A protein surface that mixes exposed leucines with charged loops poses a double problem: a partner must cover the hydrocarbon while compensating any polar group that it takes out of water. The target here, a phytanoyl-CoA dioxygenase from Pleurocapsales, presents such a surface to a helical minibinder of 67 residues. Every structure and binding outcome described below is computed, not measured.

The target sequence is: MFLIARLPLGRKLGELLYSDRDITQKQNYYGKKVSSIFKDIDSEIAVKLIKKDGYYLGLQLSQSILKEILEYAHTANISIDGKRGFEFKYSDKNQATKQYNYQIITANYLAVNSECLAMQKLNNDPKLREIATKYLGKEPVLVRSQMGWTFVGSKQAYAQKGEIGIPTLRFHYDLDDYRALKFFFYLTDVDSLSGSHRCVAGSHKKRKLLHYLVRSQSDQKIADYYGLESIVNICGRAGFGFAEDPFCFHRGSPPITAPRLMIQLEFALNNYGMWKL

The starting binder is: MKKPLTPAEKEKSIEDIAEAIVELADRSRELKDGIRSGSVNSPKMIRRRLFVIKLLAKVIIKKARRL

Structure prediction before any mutation:
């Protein structure tokens, strides 16, 4: 049986992340190795829990890193649905809605990796790379690093976006032809009404053939096969982070009471099973 | 020997078939896009993706025959 995973980012994204690696090498070249934001995390415990459950909930951004990223988020351009040419600043969201005649549900910071030093430090954090290396079994590549908003919107707006997969409102898994590990960080306070991430504990290890072949499943089908008790609703205050094997079934939740700002990093094996990027 | 599906089992199987056909189309498009972009760039990568597409087609056919 093959574990089959899709790489959504390819060679072009690897070239976009090139500057983040240059910054890491420059820091190592000119001074002390940059210490981890997460130096108190036991990588062996984290890896054991990810292997068992498919996720690990013990990460926390430092207050200085969180503050710097939030200052960037409040001043930088945000692109509607990640699309160039449809920019606004966070404070101007209502004006942008009128200007574009468009309910803004998602928006991303396309330049965060080149313009935000705290984000670059997070991308190059040695503890995150250590956890990913130990979990995946060899040195991975950071293939995705992004920061974006999911805004409060009408039920109809979310239903229309969900039909085109943005944001993802069905349980799904991302990977079917390579292995990866994702790290997520909430930059806003997140409870069950403000955009919490949901995942299915153990579903990375337990999968019937149809659920392996069909990557998107209804809430009812997930509950029927895995049980409601396996569905984990991940909540936390701003700065809270978690690791997840994206082969676990997971989904987002529409925020109702407050918007959510979140970072996701993805580490993947470039040549696992002889694949080349 | 195989029992006929109940009406509830037929409805579930029809839903499973419909979702699998959508998935087949999605995986086929992703393979095309991957080859064009160069993110799928070896015969081994192509064969692995086609193997999953083949299995999915087999599951669709098997479920359809049971209706």
């Amino acid at each position: 049986m093959f574990l089959i995973a899709r790489l959504p980012l390819g060679r072009k994204l690897g070239e976009l992340l090139y500057s983040d690696r240059d910054i890491t090498q420059k820091q190592n070249y000119y001074g002390k190795k940059v210490s981890s934001i997460f130096k108190d995390i036991d990588s062996e415990i984290a890896v054991k829990l990810i292997k068992k459950d498919g996720y690990y909930l013990g990460l926390q951004l430092s207050q200085s890193i969180l503050k710097e990223i939030l200052e960037y988020a409040h001043t930088a351009n945000i692109s509607i649905d990640g699309k160039r040419g449809f920019e606004f600043k966070y404070s101007d969201k209502n004006q942008a809605t009128k200007q574009y005649n468009y309910q803004i549900i998602t928006a991303n910071y396309l330049a965060v990796n080149s313009e935000c030093l705290a984000m670059q430090k997070l991308n190059n954090d040695p503890k995150l790379r250590e956890i990913a290396t130990k979990y995946l079994g060899k040195e991975p590549v950071l293939v995705r690093s992004q920061m974006g908003w999911t805004f409060v919107g009408s039920k109809q707006a979310y239903a229309q976006k969900g039909e085109i997969g943005i944001p993802t409102l069905r349980f799904h898994y991302d990977l079917d032809d390579y292995r990866a590990l994702k790290f997520f960080f909430y930059l806003t306070d997140v409870d069950s009404l403000s955009g919490s991430h949901r995942c299915v504990a153990g579903s990375h290890k337990k999968r019937k053939l149809l659920h392996y072949l069909v990557r998107s499943q209804s809430d009812q089908k997930i509950a029927d096969y895995y049980g409601l008790e396996s569905i984990v609703n991940i909540c936390g205050r701003a700065g809270f982070g978690f690791a997840e094997d994206p082969f676990c079934f997971h989904r987002g939740s529409p925020p109702i009471t407050a918007p959510r700002l979140m970072i996701q990093l993805e580490f993947a094996l470039n040549n696992y099973g002889m694949w080349k990027l | 020997m195989k029992k006929p599906l109940t009406p509830a089992e037929k409805e579930k199987s029809i839903e499973d078939i419909a979702e699998a056909i959508v998935e087949l189309a999605d995986r086929s498009r992703e393979l095309k896009d991957g080859i064009r972009s160069g993110s799928v760039n070896s015969p081994k990568m192509i064969r692995r993706r086609l193997f999953v597409i083949k299995l999915l087609a087999k599951v669709i056919i098997k479920k359809a025959r049971r209706l």

At the outset, the binder's first helix sets Asp16, Glu19, Glu23 and Glu30 against the target's basic residues Lys221, Arg170, Arg215 and Arg6. Its second helix lays Leu55, Leu56 and Val59 over target Leu213. Each trial modifies the incumbent, the best design so far, and is judged against it.

Trial 1 tests K12S with R48Y on the target: probable improvement. Neither original side chain has a steady partner. In the shifted pose, Ser12 on the first helix grazes target Lys221, and Tyr48 on the second forms a hydrogen bond with target Tyr212. A ring tipped with a hydroxyl plausibly suits this leucine-rich region better than a flexible cation, although the two mutations are not tested separately. Both are carried forward.

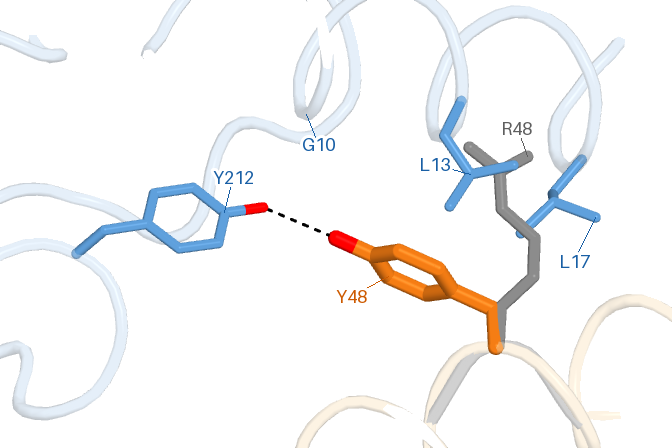
R48Y is shown with the old side chain in gray, the new one in orange, and target Gly10, Leu13, Leu17 and Tyr212 in blue. Here and below, any dashes link polar atoms that lie close in one sampled model; the text counts only contacts that most of the models share.

In trial 2, predicted binding to the target under E23F is severely impaired. Glu23, on the first helix, rests against target Val214 and Arg215 and forms a salt bridge with the arginine. With phenylalanine there, the binder cannot be placed reliably. The ring offers surface for packing but neither negative charge nor a good hydrogen-bond acceptor, which suggests that polar pairing helps to locate this helix. The incumbent stands.

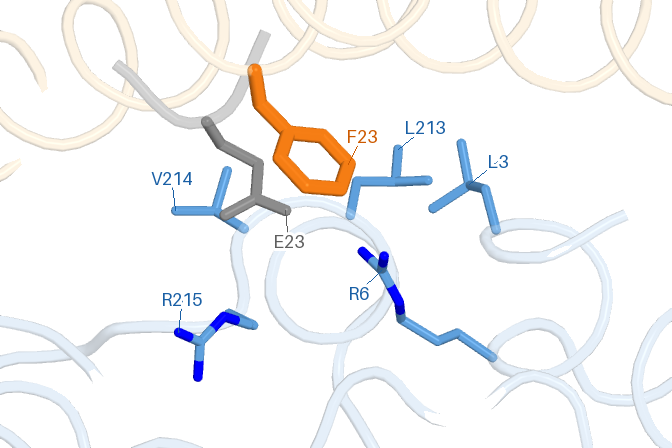
E23F is shown with target Leu213, Val214 and Arg215.

Introduce L56I, in trial 3, and what you get is essentially no shift in predicted binding. The pose moves, but isoleucine on the second helix lies against target Leu213 as leucine does. This nonpolar contact apparently tolerates a change in branching. Leu56 is retained.

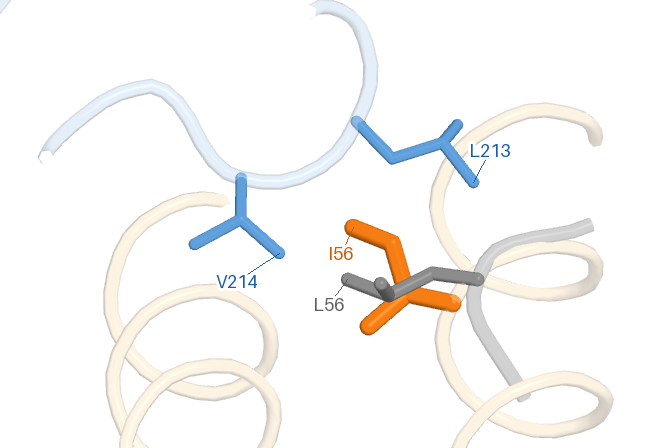
L56I appears beside target Leu213 and Val214.

Introduced together in trial 4, E15N, R27Q and E30L give a predicted affinity that is badly compromised. In the incumbent's first helix, Glu15 brushes target Lys221 and Glu30 pairs with target Arg215. Binder Arg27 donates a hydrogen bond to the backbone of target Leu213 and lies against Arg215 despite their like charges. The variant has no dependable pose. Disruption of the network around Arg215 is a reasonable explanation, but no single mutation can be blamed, and none is kept.

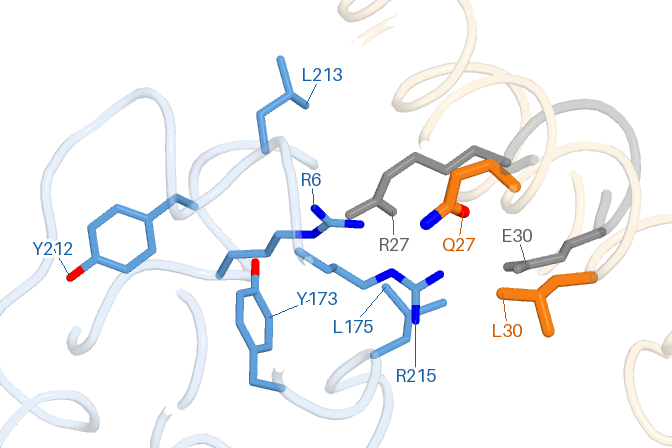
R27Q and E30L are drawn with target Arg6, Tyr212, Leu213 and Arg215.

Trial 5 tests E23R with K63Y on the target: probable impairment, and a large one. Binder Glu23 is salt-bridged to target Arg215, whereas Lys63, late in the second helix, only skims target Leu210. No trustworthy complex emerges after the change. Placing a cation opposite Arg215 is the likelier cause, since losing Glu23 alone is so costly in trial 2. The incumbent is unchanged.

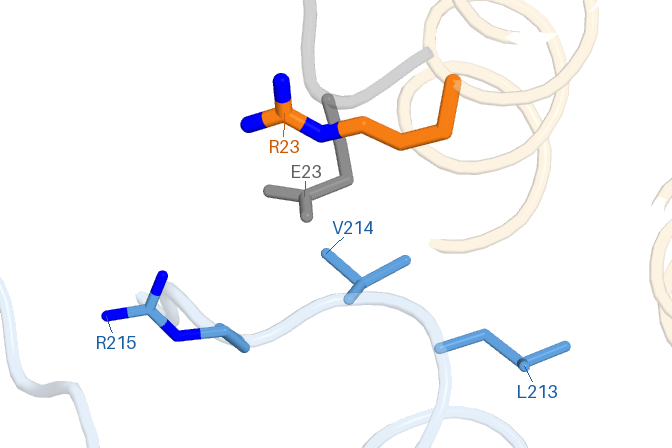
E23R is shown with target Leu213, Val214 and Arg215.

In trial 6, modelled binding under E19D is improved. Glu19, on the first helix, bridges to target Arg170 and Lys221. Aspartate, shorter by a methylene, keeps only the Arg170 pairing, but the pose shifts and binder Glu15 gains a hydrogen bond to target Ser218. The shorter acid may let the helix settle more favorably, so a lost salt bridge need not be a net loss. Asp19 joins the incumbent.

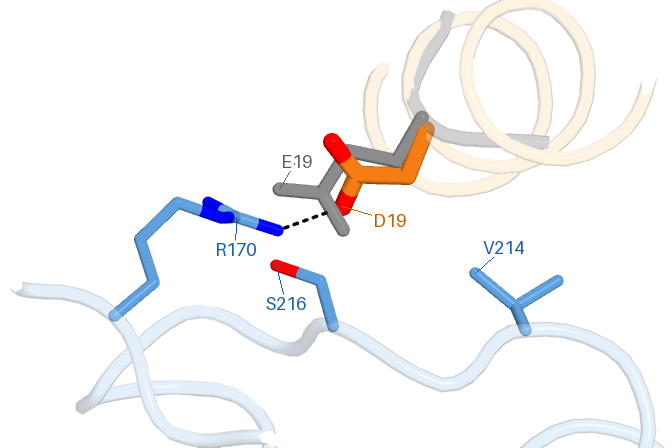
E19D appears with target Arg170, Val214 and Ser216, the old binder superimposed on the new pose.

Introduce D26I, S39T and R49K, in trial 7, and the result is an improvement in computed binding. Position 26, on the first helix, stays at the fringe of target Arg215. In the binder's loop, Ser39 grazes target Trp275, and Thr39 extends that light contact to Tyr18 and Tyr272. On the second helix, Lys49 restores a salt bridge to target Asp177 that Arg49 makes in the starting design but has since lost.

The pose also adjusts: binder Met45 leaves target Met274 for Leu13 and Leu17, and binder Tyr48 forms a hydrogen bond to the backbone of target Leu7. The gain may owe as much to this reseating as to any one side chain. All three mutations are carried forward.

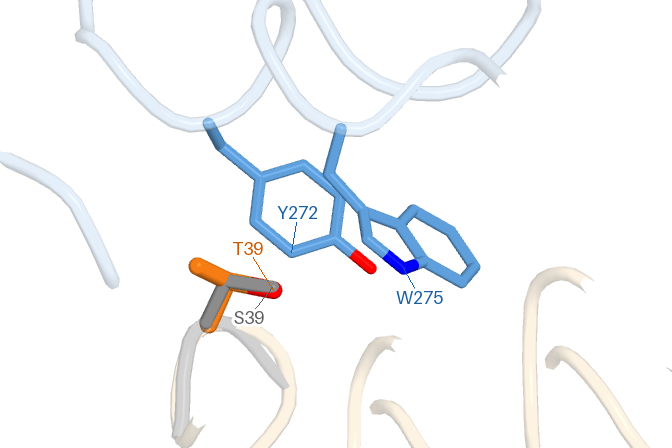
S39T is drawn with target Tyr272 and Trp275.

Introduced in trial 8, Y48R and K49R give an expected affinity that is compromised. Both restore starting residues. Binder Tyr48 lies against target Leu7 and Gly10 and bonds to the Leu7 backbone, and binder Lys49 pairs with target Asp177; neither arginine holds a lasting contact. As the pose moves, binder Met45 loses target Leu13 and Leu17, and binder Phe51 loses target Leu3. Together, Tyr48 and Lys49 appear to seat this stretch of helix, and both stay.

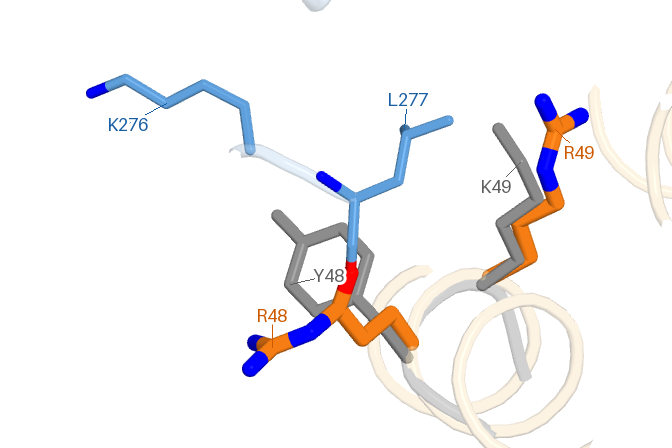
Y48R and K49R are shown with target Lys276 and Leu277.

Trial 9 tests E23L, R27S and L55F on the target: probable severe impairment. In the incumbent, Glu23 engages both the side chain and the backbone of target Arg215. Binder Arg27 reaches target Asp176 and the backbone of Tyr212 and Leu213, while binder Leu55 covers Leu213. The variant finds no reliable placement. Leucine cannot reproduce the acid's bonds, and serine is probably too short to replace arginine; the effect of the phenylalanine cannot be separated. None is adopted.

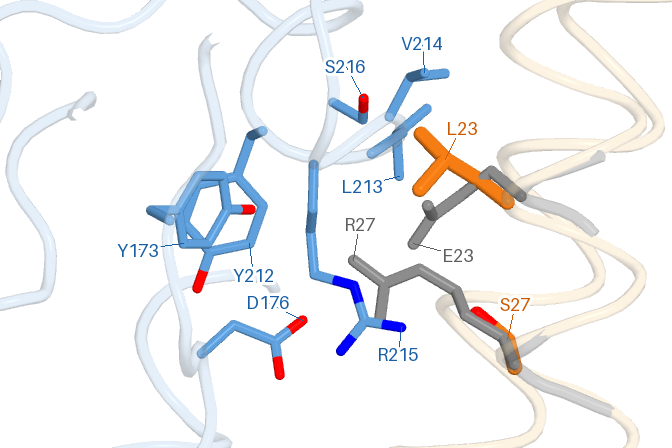
E23L and R27S appear with target Asp176, Tyr212, Leu213 and Arg215.

In trial 10, predicted binding under E30Y is impaired. This first-helix position exchanges a salt bridge with target Arg215 for packing against target Leu175. The new nonpolar contact seems not to repay the lost charge pairing, and Glu30 remains.

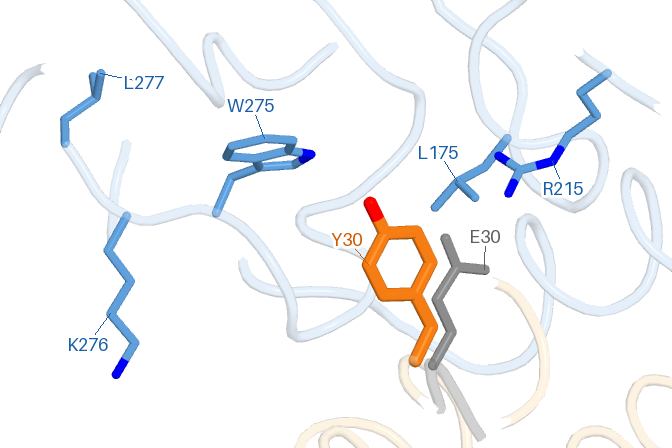
E30Y is drawn with target Leu175, Arg215 and Trp275.

Introduce G34Y and K44Y, in trial 11, and what you get is a decline in modelled binding. Gly34, on the first helix, has no steady partner, and its replacement only just reaches target Tyr18. On the second helix, Tyr44 gives up the marginal contact of Lys44 with target Leu13. Binder Met45 also loses Leu13, and binder Phe51 loses target Arg6. The added bulk may disturb existing packing while supplying little of its own. The incumbent stands.

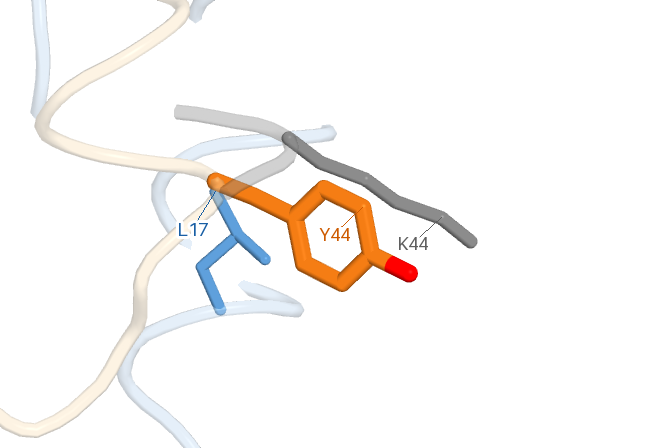
K44Y is shown with target Leu17.

Introduced into the binder's loop in trial 12, V40I gives a predicted affinity that is roughly conserved. The faint contact of Val40 with target Tyr18 disappears, while binder Lys49 adds packing against target Asp177. Neither small change appears to matter much, and Val40 is kept.

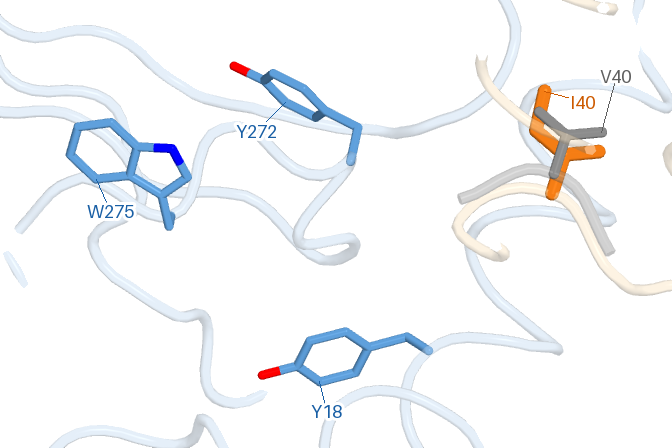
V40I appears with target Tyr18, Tyr272 and Trp275.

Trial 13 tests E15K with L55I on the target: probable wash. Binder Glu15 bonds to target Ser218 and leans on Lys221, whereas Lys15 has no settled partner. Binder Ile55 preserves the packing against target Leu213. The contacts do not explain why the loss goes unpenalized, and the result cautions against crediting the Ser218 bond for the gain in trial 6. Neither mutation is adopted.

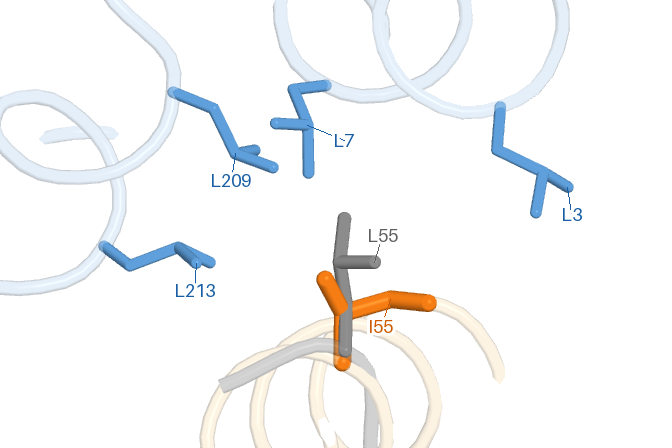
L55I is drawn with target Leu3, Leu7, Leu209 and Leu213.

In trial 14, computed binding under D16S and E23W is greatly impaired. On the first helix, Asp16 rests on target Leu210 and pairs with Lys221, while Glu23 holds target Arg215. Without these acids, no convincing pose is found. The result fits a need for the carboxylate at position 23, leaving the separate contribution of Asp16 unknown. The incumbent is retained.

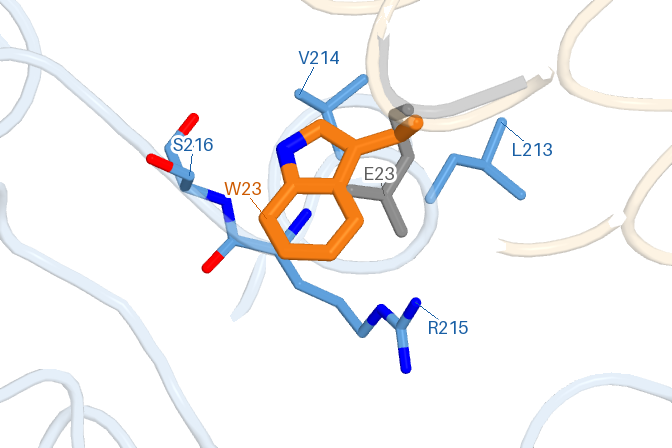
E23W is shown with target Leu213, Val214, Arg215 and Ser216.

The best design overall is the one from trial 7, carrying K12S, E19D, D26I, S39T, R48Y and R49K. It is predicted to bind far better than the starting binder, through a confidently modelled interface.

Its sequence is: MKKPLTPAEKESSIEDIADAIVELAIRSRELKDGIRSGTVNSPKMIRYKLFVIKLLAKVIIKKARRL

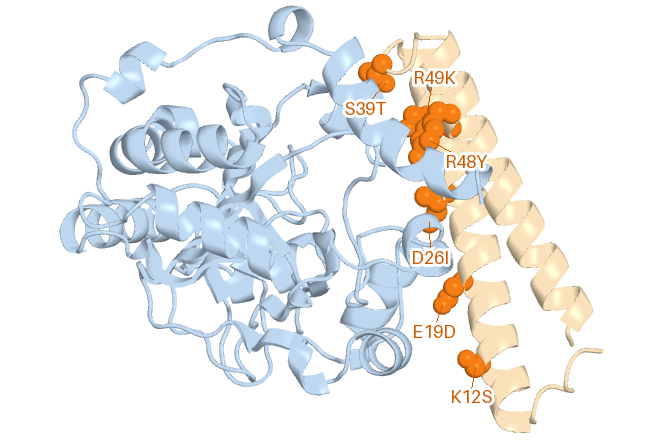
The whole final complex shows the target in pale blue and the binder in pale orange, with side chains that differ from the start as orange spheres.

The predictions favor a binder whose first helix matches the target's charges. Glu23 opposite target Arg215 has the strongest support, since every variant that replaces it, whether with an aromatic, aliphatic or basic residue, fares far worse. Binder Glu30 is preferred to tyrosine beside the same arginine, and Asp19 to the longer glutamate opposite target Arg170. Binder Arg27, reaching target Asp176 and nearby backbone, and binder Asp16, paired with target Lys221, also look worth keeping, although neither is changed alone. Binder Ser12 adds hydrogen bonding to Lys221 in the final model.

On the second helix, the predictions favor mostly nonpolar side chains: leucine or isoleucine at positions 55 and 56 over target Leu213, and Met45, Tyr48 and Phe51 along the target's leucine-rich N-terminal region, with Lys49 alongside to meet target Asp177. They disfavor arginines together at 48 and 49, tyrosines together at the marginal positions 34 and 44, and above all the removal of the charged side chains that surround target Arg215.